A surface that mixes lysines and acidic side chains with small nonpolar patches poses a chemical problem: a binder must cover the greasy parts while replacing the water it strips from nearby charges. Here that surface is a largely helical face of the archaeal chemotaxis protein CheY, and the binder is a nanobody. All structures and binding outcomes below come from a prediction model, not from experiment.

Target sequence: MSKKIMVVDDEPDILTTVGQMLEMSGFEVIRAASGKECIKKLTQSSANPDLIVLDIMMPEVSGWDVAAKIKENPRWNKIPIVFLTAKGDVMSIGMGGMTSEDYIVKPFDIKDLIERVKKILENY

Starting nanobody: QVQLVESGGGLVQPGRSLRLSCAASGYTSRLGYTAWYRQAPGKQRELVASILFDEYTSYADSVKGRFTISRDNGKNTVYLQMNSLKPEDTAVYYCNVRGGRYWGQGTQVTVSS

This is the structural model for those sequences.
């Protein structure tokens, strides 16, 4: 069974590019163009991702808000999250106890993203 | 700078109600994830209720049916309506925004006869 990666980003080019590269690497991809769409798909039990790639800067709510909702739910709180972030944004992630997260700075190398995803999934 | 101020705590008898408020200042956008946590003496802080997008709510099993989270986005204020209070609800209640990035100072709720 192939691993499922949810990609959450409001930028269509990112969804398309990241999604295609993940699919070419053998992953199933679930796309969400917003934080609300992400939560909707998780709530409806139509998505069971093994990992979430989550953009921080999105309209209405940030990726931080989305991650907080995911982490509070016992059904989802074990799903590893890889954040997509702007340069220099790592310190804003805080010491508030988000563990098992990784960060990739935009613009990013596709090979680096794929390797990070594979490494995280091998350890889970 | 974001500041969160809780109010509405106090000493009440079992079976009574309280409404907690959390006013957020210095926050220029709509509130996203907001939650109420509580911590009793000698216990770990626990989630009581959360809300995202004014639609996705969660409640601790111990408070389901008794507590209701809501908010007024026009005033950046989060509420916790606590009905049918029990001595086990005694704790300091904290408002939380953005998954632990901003916390209030807490408001004491004591349920005792």
């Amino acid at each position: 069974m192939s691993k499922k990666i949810m990609v959450v980003d409001d930028e269509p080019d990112i969804l398309t590019t990241v999604g295609q590269m993940l699919e070419m690497s053998g992953f199933e991809v679930i796309r969400a163009a917003s934080g609300k769409e992400c939560i909707k798909k998780l709530t409806q039990s139509s998505a069971n991702p093994d990992l979430i790639v989550l953009d921080i800067m999105m309209p209405e709510v940030s990726g931080w808000d989305v991650a907080a909702k995911i982490k509070e739910n016992p059904r989802w709180n074990k799903i590893p999250i890889v954040f997509l972030t702007a340069k220099g944004d790592v310190m804003s992630i805080g010491m508030g106890g988000m563990t098992s997260e990784d960060y990739i700075v935009k613009p990013f190398d596709i090979k680096d993203l794929i390797e990070r995803v594979k490494k995280i999934l091998e350890n889970y | 700078q974001v500041q969160l101020v809780e109010s509405g705590g106090g000493l009440v008898q079992p079976g009574r109600s309280l409404r907690l408020s959390c006013a957020a200042s210095g926050y220029t956008s709509r509130l996203g994830y907001t939650a109420w946590y509580r911590q009793a003496p000698g216990k770990q802080r626990e989630l009581v209720a959360s809300i995202l997008f004014d639609e996705y709510t969660s409640y601790a099993d111990s408070v389901k049916g008794r507590f209701t989270i809501s908010r007024d986005n026009g005033k950046n204020t989060v509420y916790l309506q606590m009905n049918s209070l029990k001595p086990e609800d005694t704790a300091v209640y904290y408002c939380n925004v953005r998954g632990g990035r901003y916390w209030g100072q807490g408001t004491q709720v004591t349920v005792s006869s």

Residues are numbered sequentially along each chain, not by an antibody scheme. Each step mutates the template, the best design so far, usually in its binding loops, CDR1 to CDR3.

## Step 1: position 98

Consider Arg98 to Lys in the binder's CDR3. Does it raise, lower or preserve predicted binding?

Prediction: It roughly preserves it. Arg98 only grazes the target's Ser62, Asp65 and Ala68. Lys98 forms a salt bridge with Asp65, and binder Leu52 gains contact with that aspartate too. An exposed ion pair may barely repay the cost of shedding water. The template keeps Arg98.

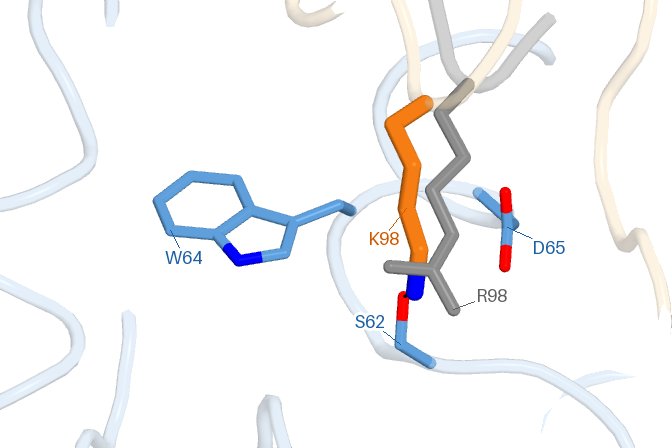
Arg98 to Lys near the target's Ser62, Trp64 and Asp65, with the old side chain gray, the new one orange and target residues blue. Only one of the repeated predictions is pictured each time, with dashes for its possible hydrogen bonds; the text goes by what most predictions agree on, which may be fewer bonds.

## Step 2: position 99

Would one expect Gly99 to Pro, in CDR3, to bind less well than the template?

Prediction: Yes, much weaker binding is expected. Gly99 lightly brushes the target's Ala68, and the variant cannot be placed reliably. Proline restricts the backbone and removes its amide hydrogen, which may deny the loop a shape that glycine allows.

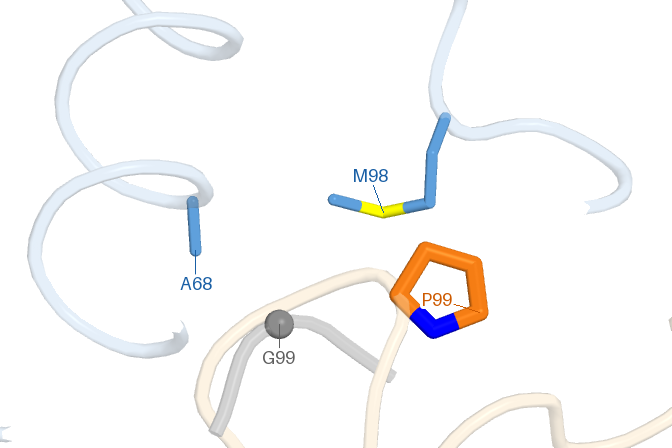
Gly99 to Pro beside the target's Ala68 and Met98.

## Step 3: position 33

With Tyr33 to Glu in CDR1, does the modelled nanobody still hold on as well?

Prediction: No, it holds far less well. Tyr33 lies against the target's Asp65, Ala68, Lys69 and Glu72, hydrogen bonding to Glu72 and, through backbone, to Asp65. The variant has no dependable pose, plausibly because glutamate gives up the ring and puts negative charge between two acids.

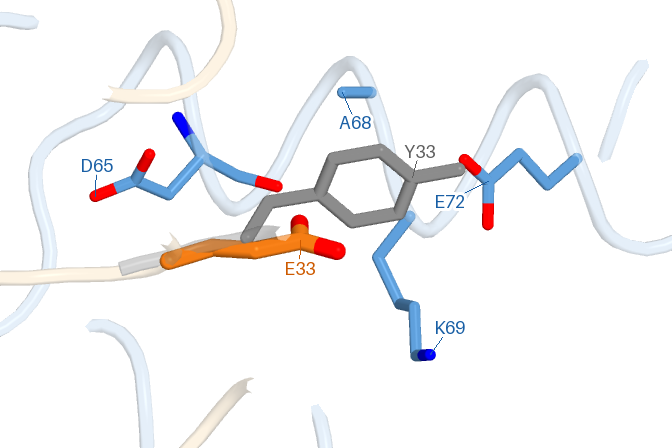
Tyr33 to Glu among the target's Asp65, Ala68, Lys69 and Glu72.

## Step 4: positions 52 and 99

Is a variant with Leu52 to Asn in CDR2 and Gly99 to Ile in CDR3 predicted to bind less well?

Prediction: Yes, far less well. Leu52 rests on the target's Val61 and Lys69, while Gly99 just reaches its Ala68. No clear binding arrangement emerges. Asparagine may be too polar for its patch, or isoleucine too bulky for the loop; this step cannot separate them.

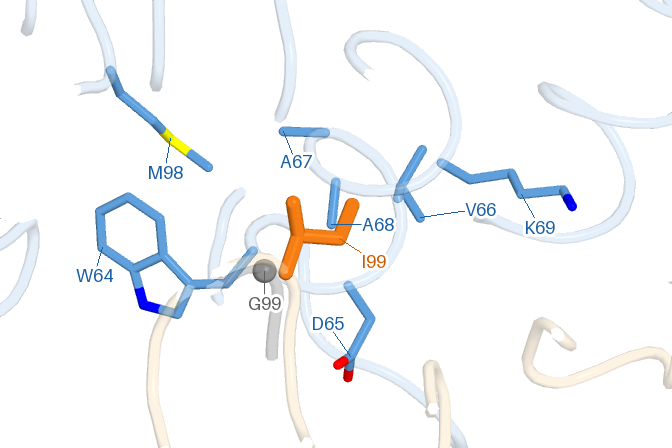
Gly99 to Ile, laid onto the template's pose, near the target's stretch from Trp64 to Lys69 and its Met98.

## Step 5: position 53

Consider Phe53 to Tyr in CDR2. Does predicted binding rise, fall or hold?

Prediction: It falls. Phe53 covers the target's Gly35, Lys36 and Val61, whereas the tyrosine variant's position is uncertain. The added hydroxyl may lack room or a polar partner, though no contact establishes this.

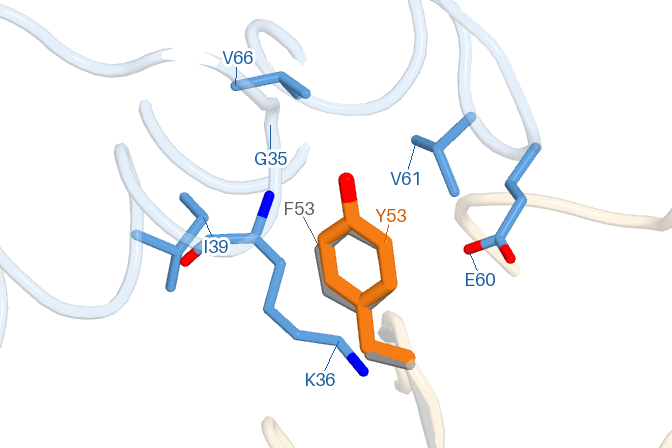
Phe53 to Tyr near the target's Gly35, Lys36, Ile39 and Val61.

## Step 6: positions 50 and 53

Would one anticipate weaker binding from Ser50 to Asn with Phe53 to Leu, both in CDR2?

Prediction: Yes, far weaker binding is anticipated. Ser50 hydrogen bonds to the target's Lys69 and Glu72, and Phe53 lies over its Gly35, Lys36 and Val61. The variant finds no trustworthy pose. Longer asparagine could upset the hydrogen bonds, and leucine lacks a flat ring; either might be responsible.

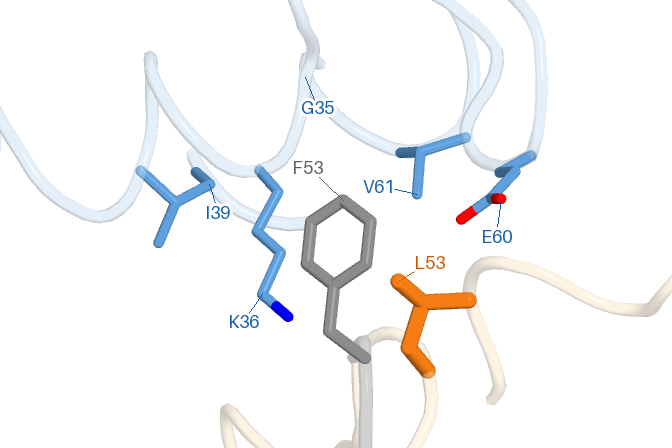
Phe53 to Leu near the target's Gly35, Lys36, Ile39 and Val61.

## Step 7: position 52

After Leu52 to His, is the nanobody predicted to grip as well as before?

Prediction: No, its grip is much weaker. Leucine's packing against the target's Val61 and Lys69 gives way to an unresolved pose. A rigid, polar ring probably suits neither valine nor the hydrocarbon stem of lysine.

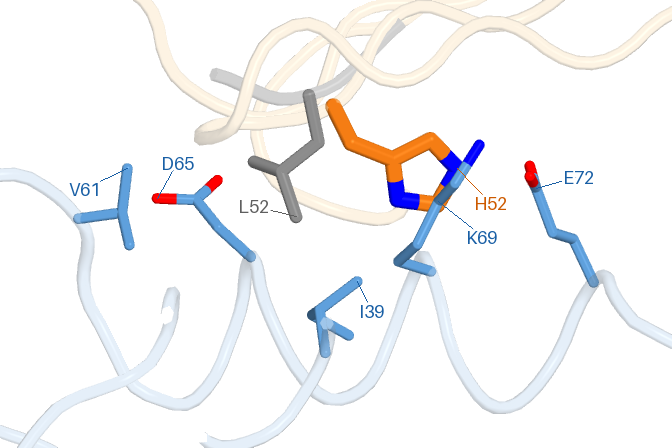
Leu52 to His, overlaid on the template's pose, near the target's Val61, Asp65 and Lys69.

## Step 8: position 56

Does Tyr56 to Phe, in CDR2, bind less well in the model?

Prediction: No, it binds better. Tyr56 contacts the target's Ile39 and makes a backbone hydrogen bond with its Lys69. Phe56 keeps both and also packs against the target's Lys36 and Lys40. Without the hydroxyl, the ring may settle more easily along the lysine stems. Phe56 enters the template.

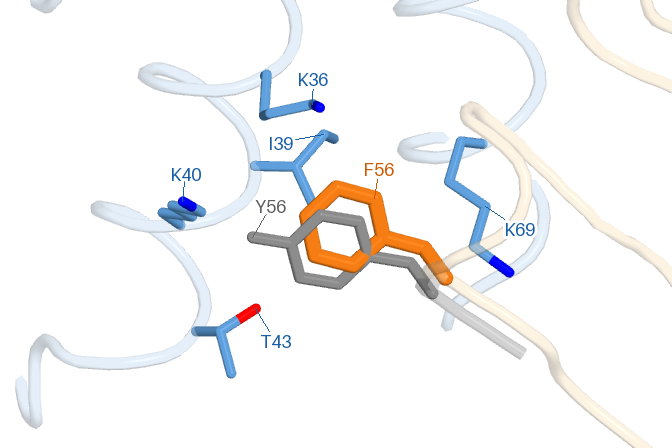
Tyr56 to Phe among the target's Lys36, Ile39, Lys40, Thr43 and Lys69.

## Step 9: position 32

Consider Gly32 to Ala in CDR1. Does it raise, lower or preserve computed binding?

Prediction: It lowers it. Gly32 merely skims the target's Asp65, while Ala32 packs against Val61 and Asp65 and makes a backbone hydrogen bond to the latter. However, binder Tyr33 loses its own backbone bond to Asp65 and its packing on the target's Glu72. The methyl seems to gain contacts at a more valuable neighbour's expense, and Gly32 stays.

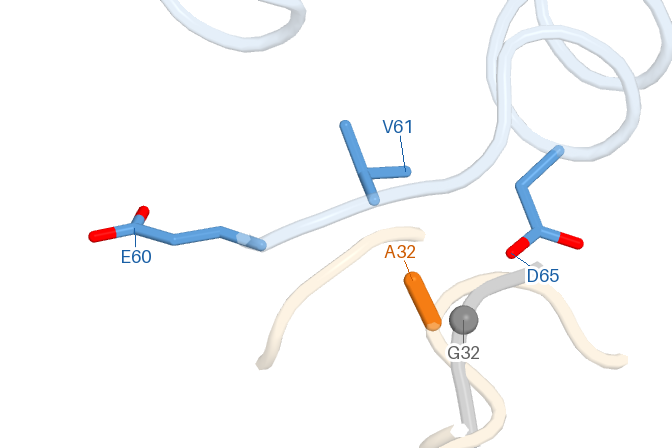
Gly32 to Ala beside the target's Glu60, Val61 and Asp65.

## Step 10: position 52

Would one expect Leu52 to Ile to bind less well than the template?

Prediction: No, better binding is expected. Isoleucine retains leucine's contacts with the target's Val61 and Lys69 and adds packing on its Asp65. It is similarly nonpolar but branches nearer the backbone, which may fit this space more closely. Ile52 is carried forward.

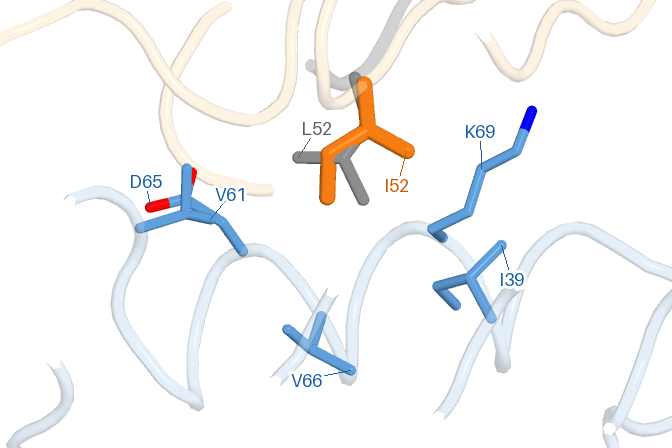
Leu52 to Ile near the target's Val61, Asp65, Val66 and Lys69.

## Step 11: position 52

With Ile52 to Glu, does the modelled binder still hold on as well?

Prediction: No, it holds far less well. Ile52 sits against the target's Val61, Asp65 and Lys69, and the variant has no settled pose. Although Lys69 offers a positive partner, burying a carboxylate beside Asp65 probably costs more. Like histidine, glutamate points to a nonpolar preference here.

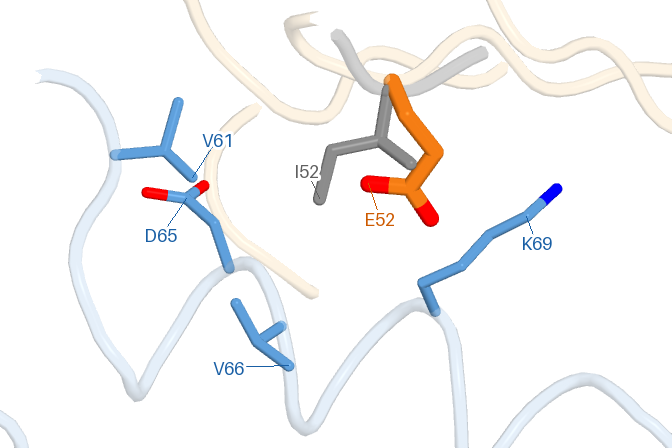
Ile52 to Glu, laid onto the template's pose, near the target's Val61, Asp65, Val66 and Lys69.

## Step 12: positions 32 and 50

Do Gly32 to Arg and Ser50 to Glu together weaken predicted binding?

Prediction: Yes, greatly. Gly32 lies just within reach of the target's Val61 and Asp65, and Ser50 bonds to its Lys69 and Glu72. The variant cannot be positioned with confidence. Arginine may crowd CDR1 and glutamate may repel Glu72, but their shares are unknown.

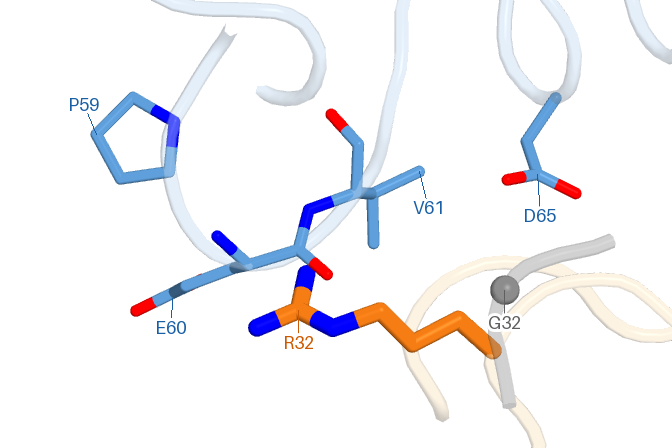
Gly32 to Arg, overlaid on the template's pose, near the target's Pro59, Glu60, Val61 and Asp65.

## Step 13: position 99

Consider Gly99 to Arg. Does predicted binding go up, go down or stay level?

Prediction: It goes down. Where glycine hardly meets the target's Ala68, arginine packs against both Ala68 and Lys71. Added contact alone does not explain the decline. Repulsion from Lys71 is possible, while lost backbone freedom would also fit the proline and isoleucine variants.

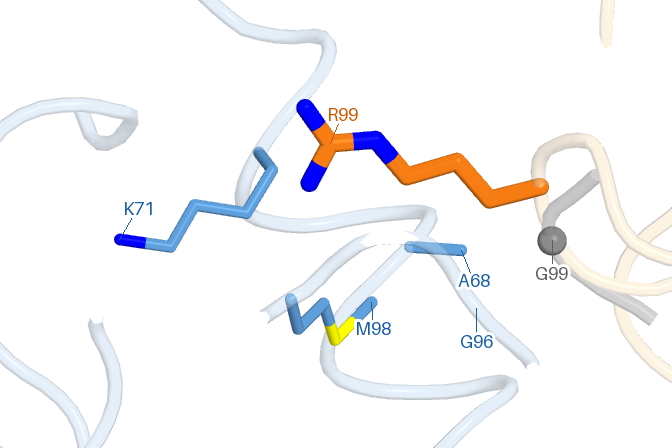
Gly99 to Arg near the target's Ala68, Lys71, Gly96 and Met98.

## Step 14: position 55

Would one anticipate weaker binding from Glu55 to Trp in CDR2?

Prediction: Yes, much weaker binding is anticipated. Glu55 forms a salt bridge with the target's Lys36, and the variant yields no credible pose. Tryptophan cannot pair with that charge, and its bulk may add to the penalty.

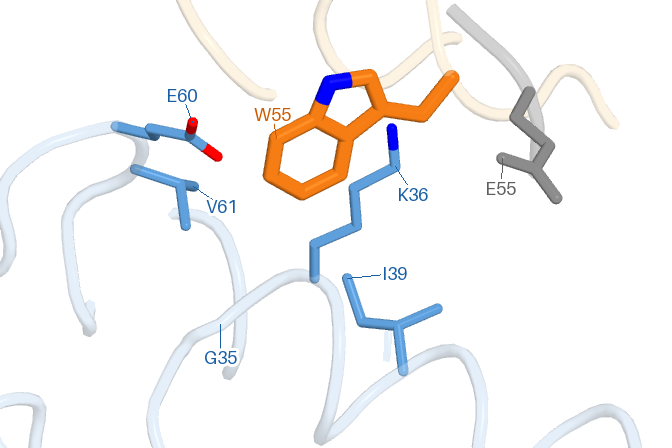
Glu55 to Trp near the target's Gly35, Lys36, Ile39 and Val61.

## Step 15: position 56

After Phe56 to Thr, is the nanobody predicted to hold the target as firmly?

Prediction: No, far less firmly. Phe56 spans the target's Lys36, Ile39 and Lys40, with a backbone bond to its Lys69. The variant's placement is unclear. Threonine is probably too short and polar to cover a patch that both aromatic residues reach.

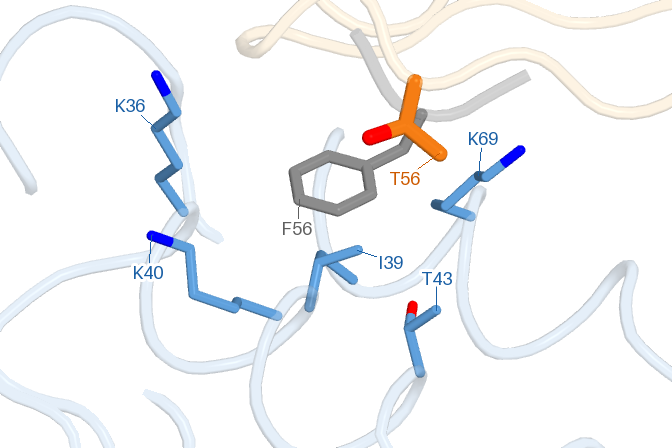
Phe56 to Thr, laid onto the template's pose, near the target's Lys36, Ile39, Lys40 and Lys69.

## Step 16: positions 32 and 33

Does Gly32 to Val combined with Tyr33 to Asn bind less well in the model?

Prediction: Yes, much less well, and without a reliable pose. In the template, Gly32 grazes the target's Val61 and Asp65, and Tyr33 stretches from its Asp65 to Glu72. Valine may crowd the loop, and asparagine lacks the ring's reach; neither effect is isolated.

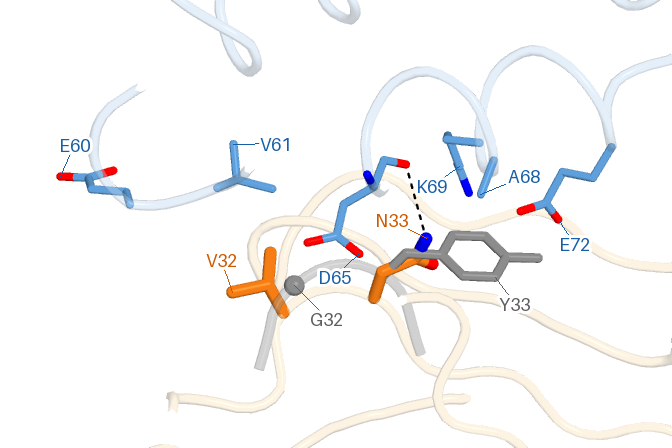
Gly32 to Val and Tyr33 to Asn near the target's Val61, Asp65, Ala68, Lys69 and Glu72.

## Step 17: position 33

Consider Tyr33 to Glu, now alongside Ile52 and Phe56. Does it raise, lower or preserve predicted binding?

Prediction: It lowers it sharply. Tyr33 still makes its contacts with the target's Asp65, Ala68, Lys69 and Glu72, and glutamate again leaves the pose undetermined. The CDR2 gains evidently cannot compensate.

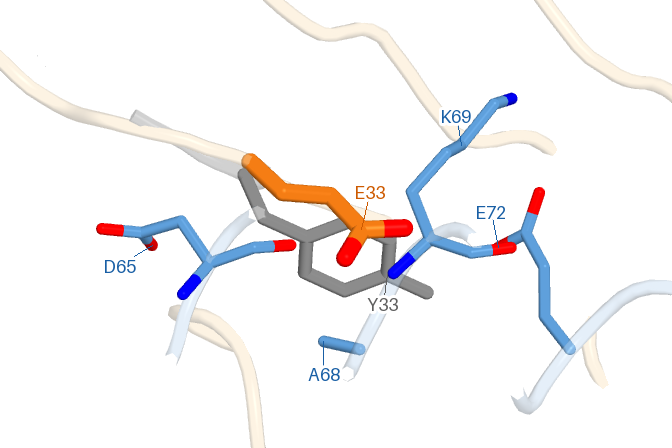
Tyr33 to Glu, overlaid on the template's pose, among the target's Asp65, Ala68, Lys69 and Glu72.

## Step 18: positions 31 and 98

Would one expect Leu31 to Gly in CDR1 with Arg98 to Gly in CDR3 to bind less well?

Prediction: No, better binding is expected. Leu31 has no consistent target contact, and Gly31 brushes the target's Val61. Arg98 skims the target's Asp65 and Met95, Gly98 only Asp65. Meanwhile binder Gly99 gains a backbone hydrogen bond to Asp65. Removing little-used side chains may let the loops settle closer, though neither mutation can be credited alone. Both join the template.

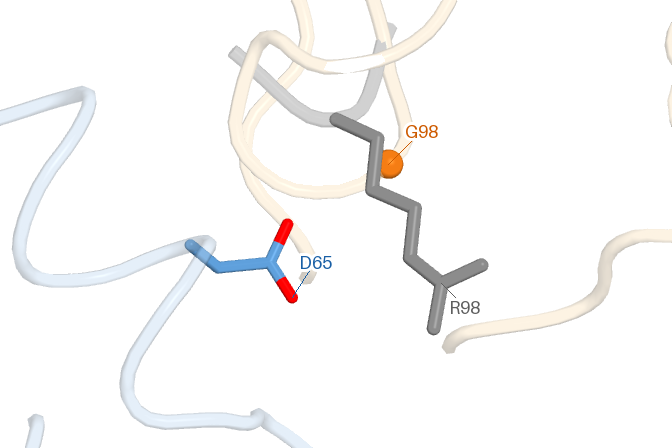
Arg98 to Gly beside the target's Asp65.

## The resulting design

The best design carries Leu31 to Gly, Leu52 to Ile, Tyr56 to Phe and Arg98 to Gly. It is predicted to bind far better than the starting nanobody, with moderate confidence in the modelled interface.

Final nanobody: QVQLVESGGGLVQPGRSLRLSCAASGYTSRGGYTAWYRQAPGKQRELVASIIFDEFTSYADSVKGRFTISRDNGKNTVYLQMNSLKPEDTAVYYCNVGGGRYWGQGTQVTVSS

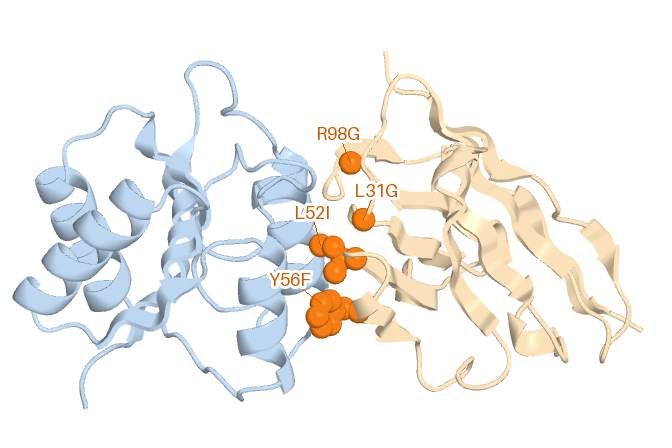
The final complex, with the target pale blue, the binder pale orange and side chains that differ from the start as orange spheres.

## What this target wants

The predictions favor nonpolar packing in the binder's CDR2: isoleucine at 52 against the target's Asp65 and Lys69, phenylalanine at 53 over its Gly35, Lys36, Ile39 and Val61, and phenylalanine at 56 across its Lys36, Ile39 and Lys40. They also favor keeping binder Tyr33 along the helix from Asp65 to Glu72, and binder Glu55 paired with Lys36.

Binder Ser50 and Ser58 hydrogen bond to the target's Lys69 and Glu72, although Ser50 changes only in pairs and Ser58 is untested. Also untested are the contacts of binder Ser29 with the target's Glu60 backbone, framework Leu47 with its Glu72, and Arg101 with its Trp64.

Glycine is favored at binder positions 32 and 99, and jointly at 31 and 98. The predictions argue against an acid at 33, polar or charged groups at 52, ring hydroxyls at 53 and 56, tryptophan at 55, a small polar residue at 56, and added bulk at 32 or 99, even when it brings new contacts.